Mutating a minibinder against an isoleucine patch protein

The target is a Bacillota carbonic anhydrase or acetyltransferase of the isoleucine patch superfamily.

Target sequence: MIIEIDGYETKIHKETKIVETAVVAAAVEMKRGSSVWFNAVVRGDRDKIVIGEYSNIQDCSVVHTSLGFPTIIGDHVVVGHNVNLHGCIIGNNTLIGIGAILLDGCEIGENCMVAAGTLIPPGKKIPPNSVVMGNPCCIKRQITAEEIEEIKEISIRYYEKITNFY

Starting binder: QLISQLSDAEKRALARRFMEERREDLARALGGKDAFDAAYREFESRPGAYRDVLQDLAFRAPEVVVENEEIARLYIALQ

Folding the sequences together gives this model.
């Protein structure tokens, strides 16, 4: 369900998918090939939200913002189930594992893997090509080219899947 | 070769090998042998259970799952 609110710019590309039980509200831009899955909430009523090309917001995830802290999601980003993205910037080709929490002003570089259950504290900066885990988070290693390729493949397959069924 | 393009049976075989090879590390991370044995029983309970078990291990034993590329790639492929 798309909820446009006066005073907020809602920009949904025609080549996107939003399942029936999802909510996309207020200042949200969804670029080509992006998708929002079952019971996810994307609400840009404090600052804007951008979802890049072929990025997905999976089941029961919440994307919100604070004033001065937009949520900007790059291209080919995989946001797993039950994730909380709140005022964060996520670089291209990054995977956010299930149950992760990303807080205001944090930044995840491109080509990262954020492991399941990771907490990224406010203002934390994760450099590109990182595998990060834990609460509080720590960088465990660099991501490999093969892992990056798997993320890109899955991001594309997610859009293909939703277009075939929903 | 992308793991995401392997068959379900091939992915399950990778997950089984991981659990068997890393039994001691997984048992330690899960809090003991009984916890590992319970996870392995769930893995064997049905053909698709390996997907749920690997997600659970990634949450409960993340360091063991992300430690090497092959298992991290399998985890990514199952998203």

All structures and changes in binding described here are computed predictions, not measurements.

1. What does L2Y do to the binder's opening loop, where L2 rests against target E149, E150 and E153? Predicted binding is weaker. Tyrosine meets the same glutamates, while binder A77 gains contact with target E150 and binder R73 loses its packing there. The ring may crowd this corner.

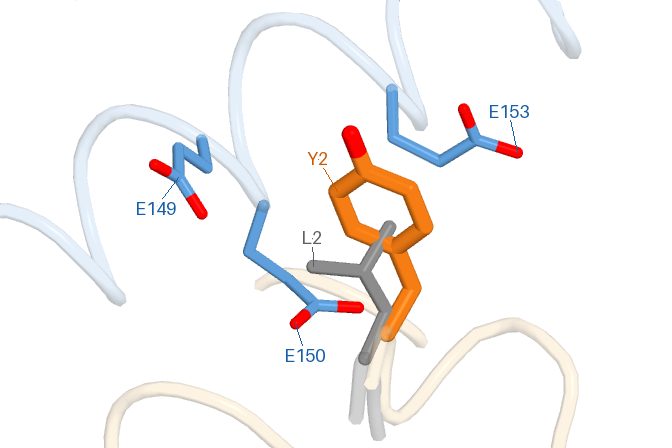
L2Y beside target E149, E150 and E153, with the old side chain gray, the new one orange and target residues blue, as in all close-ups. These views use one predicted model apiece and draw its polar contacts as dashes; a bond that most other predictions lack is treated as absent in the text.

2. In helix 3, binder Q55 only grazes target I98; what follows from Q55N? The mutation is expected to help, and becomes the running best. Asparagine packs against I98, binder A72 reaches target M113, and binder Y75 meets target G97 and hydrogen-bonds to the I98 backbone. The shorter amide probably lets the binder settle closer.

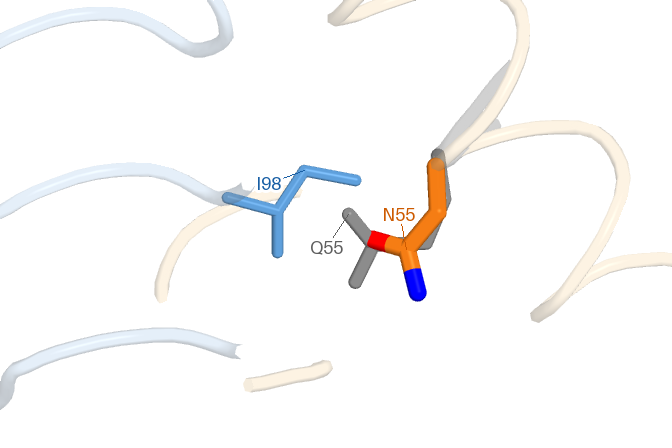
Q55N beside target I98.

3. How do V66P and E69F fare together? Binder V66 touches target V131 and M133 and makes a backbone hydrogen bond to R141; binder E69 hydrogen-bonds to target T144 and lies against E147. The predicted effect is strongly negative, with no reliable placement of the binder. Proline lacks a backbone NH and may distort helix 4, though phenylalanine could share the blame.

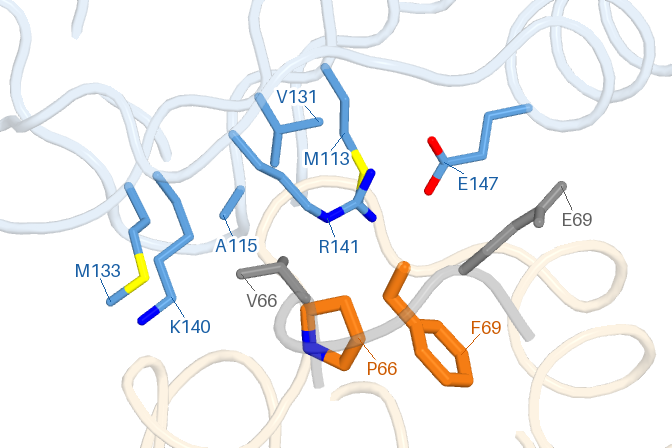
V66P and E69F, laid onto the earlier pose, with target M113, A115, V131, M133, K140, R141 and E147.

4. Binder N55 contacts target I98, and binder E63 touches target M133 and forms a salt bridge with K140. What about N55I with E63S? This is a poorer predicted binder. Isoleucine still meets I98 and serine keeps M133, but the salt bridge disappears and binder Q79 leaves target L95. The lost charge pair may contribute, but neither mutation is tested alone.

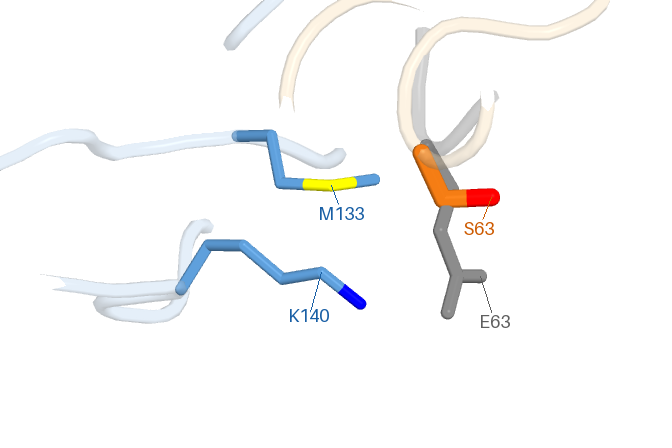
E63S beside target M133 and K140.

5. Does A72T matter, given that binder A72 sits against target M113? Predicted binding is essentially unchanged, and the running best stays. Threonine keeps M113, touches target E147 and hydrogen-bonds to target R141. Perhaps the new bond only repays the cost of taking polar groups out of water.

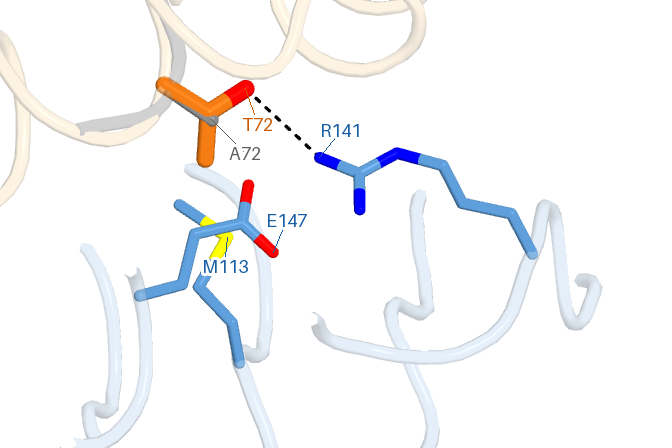
A72T with target M113, R141 and E147.

6. What comes of F59L with E67D, when binder F59 lies on target A116 and G117 and binder E67 just brushes target R141? Predicted binding is stronger, and both mutations enter the running best. Leucine keeps A116 and trades G117 for target I98, while aspartate stays marginal. An aliphatic side chain may fit this nonpolar patch better than a ring, although the pair shares the credit.

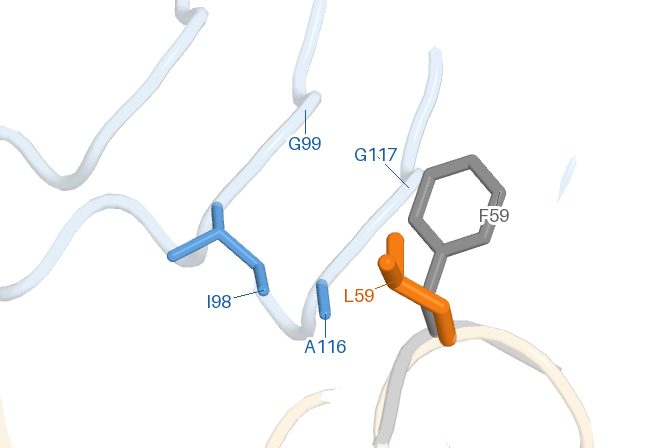
F59L with target I98, G99, A116 and G117.

7. Binder E69 contacts target T144 and E147, close to the like charge of E146. Binder Q79 touches target L95, and its backbone hydrogen-bonds to Y158. What if we make E69R and Q79K? The pair is expected to hurt. Lysine keeps the old contacts and adds target I98, but arginine abandons T144 and E147 for target R141, plausibly exchanging one repulsion for another.

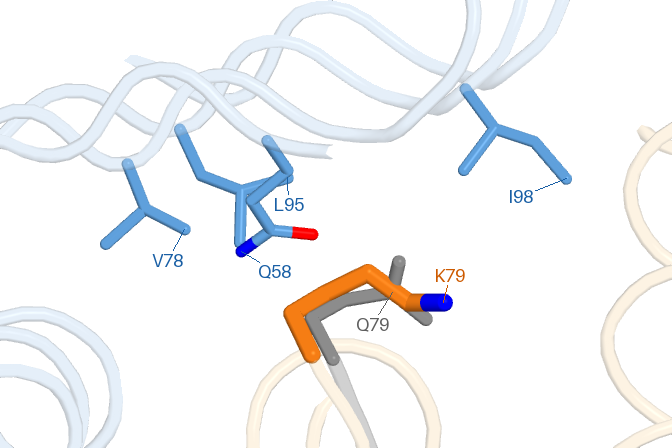
Q79K with target Q58, V78, L95 and I98.

8. Where do L2M, E63G, V66G and R73S lead? Binder L2 lies on the target's glutamates, binder V66 on target V131, and binder E63 and R73 form salt bridges with target K140 and E150. Predicted binding is far weaker, and the binder's position becomes uncertain. Removing the charge pairs and putting flexible glycines into helix 4 probably undermines several supports at once.

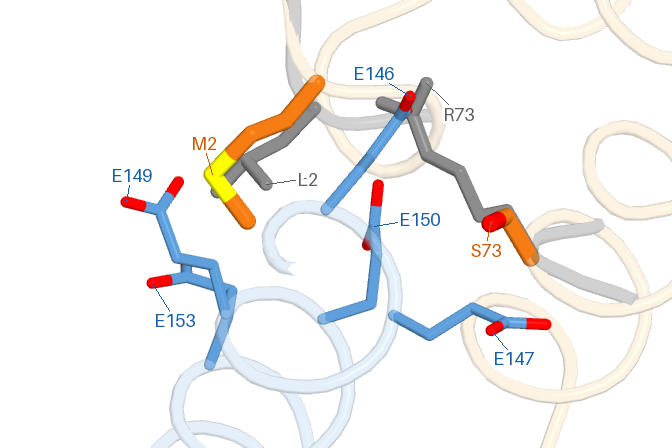
L2M and R73S near target E146, E147, E149, E150 and E153.

9. Binder E24, in helix 1, has no lasting contact with the target; what does E24D do? The predicted effect is negative. Aspartate makes no lasting contact either, so the interface offers no explanation, though aspartate generally suits a helix less well than glutamate.

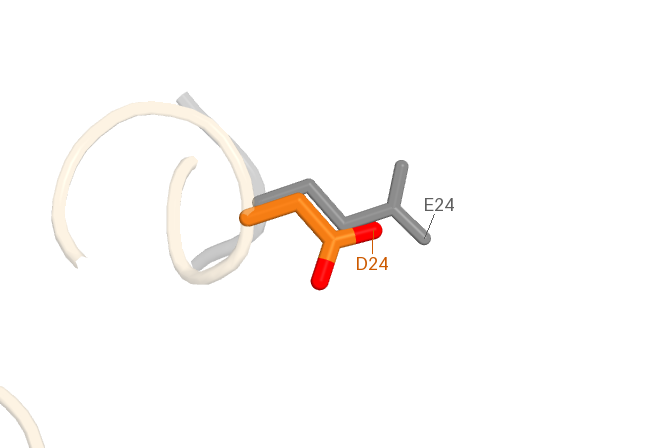
E24D, with no target residue near enough to draw.

10. How do S4A, Q5R, F43L and E69P combine? Binder S4 hydrogen-bonds to target E150 and R157 and touches I154, binder Q5 skims target E153 and R157, binder F43 has no steady target contact, and binder E69 holds target T144 near E146. The result is a better predicted binder, and all these mutations join the running best.

A4 keeps the backbone bond to E150 and touches E153, with which R5 forms a salt bridge. P69 packs on target R141 and T144, and binder V66 adds target M133 and K140. Bringing a positive charge to the acidic helix while removing a negative one is a plausible reason, but no mutation is isolated.

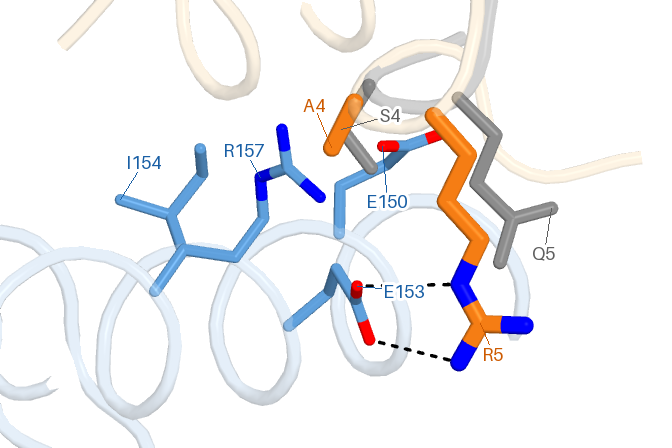
S4A and Q5R with target E150, E153, I154 and R157.

11. What happens with L2F, A4M, A58P and P62K? Binder L2 and A4 line the target's acidic helix, binder A58 grazes target A116, and binder P62 rests on target M133. They are expected to hurt greatly, and no convincing complex emerges. Added bulk or a proline within helix 3 could each be responsible.

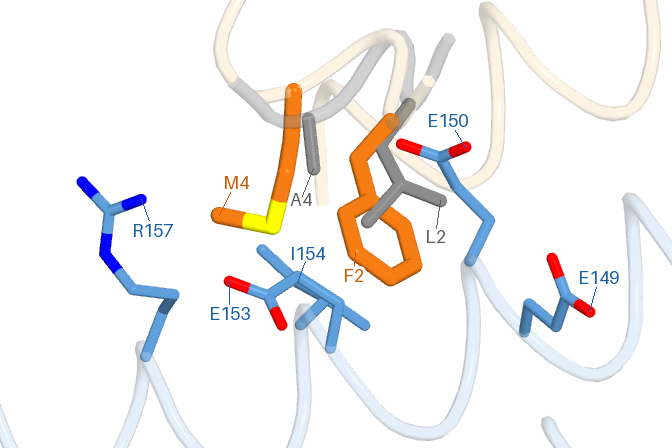
A4M and L2F near target E149, E150, E153, I154 and R157.

12. And L2W alone, replacing the leucine on target E149, E150 and E153? Predicted binding is much weaker. Tryptophan keeps those neighbors and hydrogen-bonds to the E149 backbone, but binder A4 and R5 lose their packing on E153, and binder V66 leaves target M133. As with tyrosine, a large ring seems to disturb other contacts.

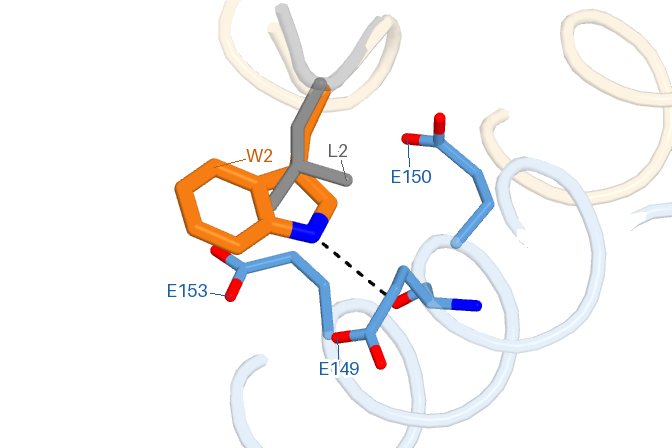
L2W beside target E149, E150 and E153.

13. Binder I76 nestles among target L95, M113, E147, E150 and I151, while binder A77 hardly reaches target E150 and I154. What do I76Y and A77I do? The predicted effect is heavily negative. The binder shifts: I77 takes over the pocket, Y76 moves toward target A115, A116 and M133, and packing on E153 by binder A4 and R5 is lost. The pocket apparently prefers isoleucine, even at the cost of displacing the binder.

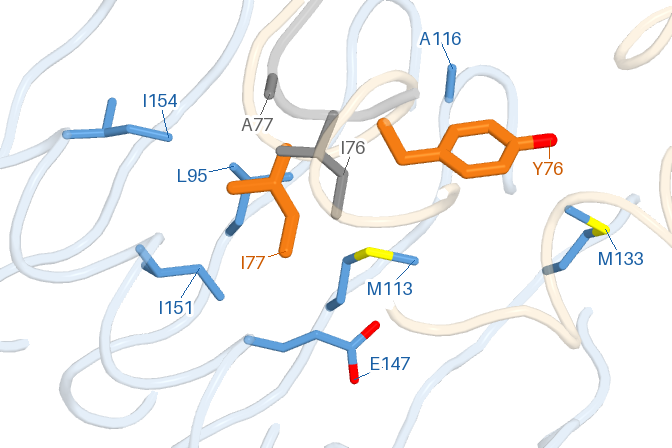
I76Y and A77I, the old binder laid onto the new pose, with target L95, M113, A116, M133, E147, I151 and I154.

14. What does P62V change in helix 4, where the binder's proline lies on target M133? It gives a much poorer predicted binder. Valine only brushes target A115, A116 and M133, binder N55 loses target I98, and binder A4 and R5 no longer pack on target E153. Proline's rigid ring probably sets a backbone shape on which distant contacts depend.

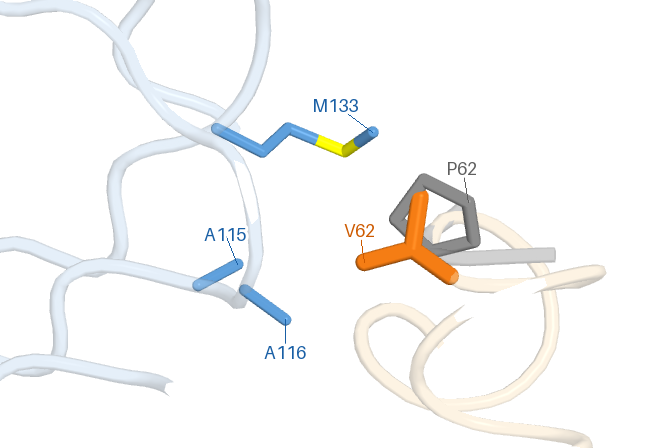
P62V near target A115, A116 and M133.

15. What of R5G, R22N, R23A and A72T? Binder R5 pairs with target E153, binder R22 and R23 make no persistent target contact, and binder A72 touches target M113. Predicted binding is far weaker. T72 makes the same contacts as before, but glycine forfeits the salt bridge and binder P69 leaves target R141 and T144. Since A72T alone was neutral in an earlier design, suspicion falls on the lost arginines.

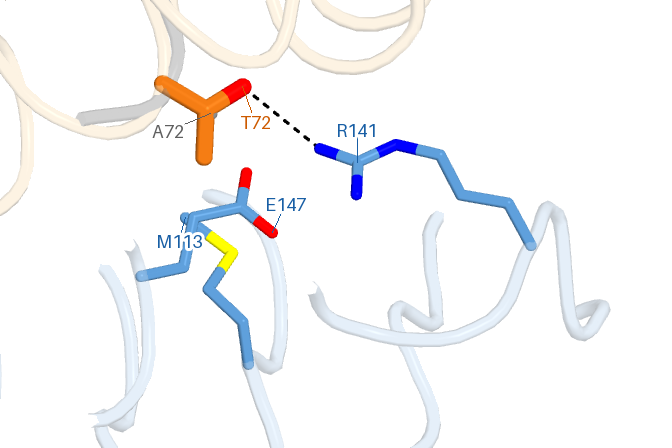
A72T with target M113, R141 and E147.

16. Binder A4 sits on target E150 and E153, and binder I76 fills the pocket by target L95, M113 and I151. How do A4V and I76F fare? They are expected to hurt badly. Valine adds target I154 and R157 and phenylalanine keeps the pocket contacts, yet binder R5, A72 and Q79 lose packing on target E153, M113 and L95, respectively. The larger side chains may prop the surfaces apart.

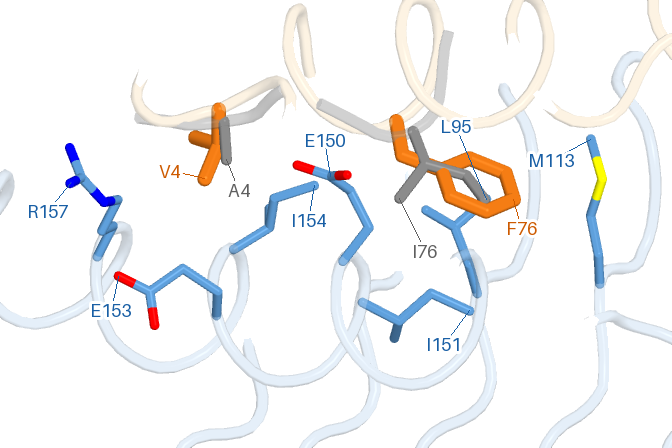
I76F and A4V with target L95, M113, E150, I151, E153, I154 and R157.

17. What results from L2M, R5Q, P69I and A77Y? Binder L2 and R5 engage the target's glutamates, binder P69 rests on target R141 and T144, and binder A77 skims target E150 and I154. The predicted effect is strongly negative, leaving no trustworthy binding arrangement. Losing R5's charge or adding bulk may matter, but the causes cannot be separated.

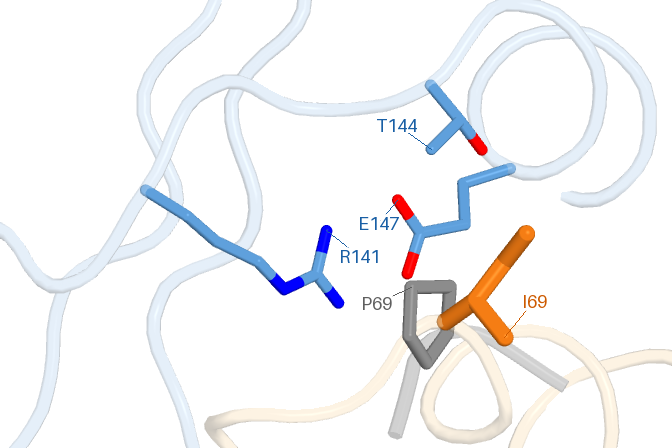
P69I, laid onto the earlier pose, with target R141, T144 and E147.

The best design overall is mutant 10, carrying S4A, Q5R, F43L, Q55N, F59L, E67D and E69P. It is a far better predicted binder than the start, with a confidently modelled interface.

Final binder: QLIARLSDAEKRALARRFMEERREDLARALGGKDAFDAAYRELESRPGAYRDVLNDLALRAPEVVVDNPEIARLYIALQ

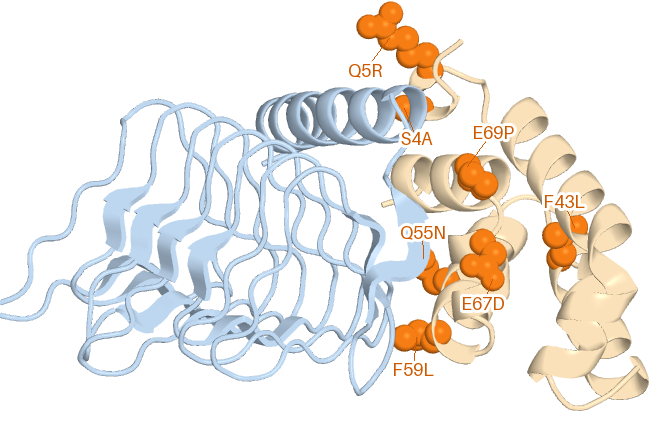
The final complex, target pale blue and binder pale orange, with side chains that differ from the start as orange spheres.

So what does this target want? On its nonpolar surface, the predictions favor compact side chains: binder I76 in the pocket by target L95, M113 and I151, L59 on target I98 and A116, P62 on target M133, and V66 on target V131, M133 and K140. The short amide of binder N55 suits target I98, and uncharged P69 fits by target R141 and T144. Binder E63 ends without its salt bridge, so that pairing appears dispensable.

Along the target's acidic helix, they favor binder R5 and R73 opposite E153 and E150, with leucine at binder position 2 and a small residue at 4. Backbone hydrogen bonds also anchor the binder to target R141, E150 and Y158. The predictions argue against aromatic rings at binder position 2 and probably 76, against replacing P62, and against stripping away the arginines. Extra contacts at one position tend not to pay when neighboring residues lose theirs.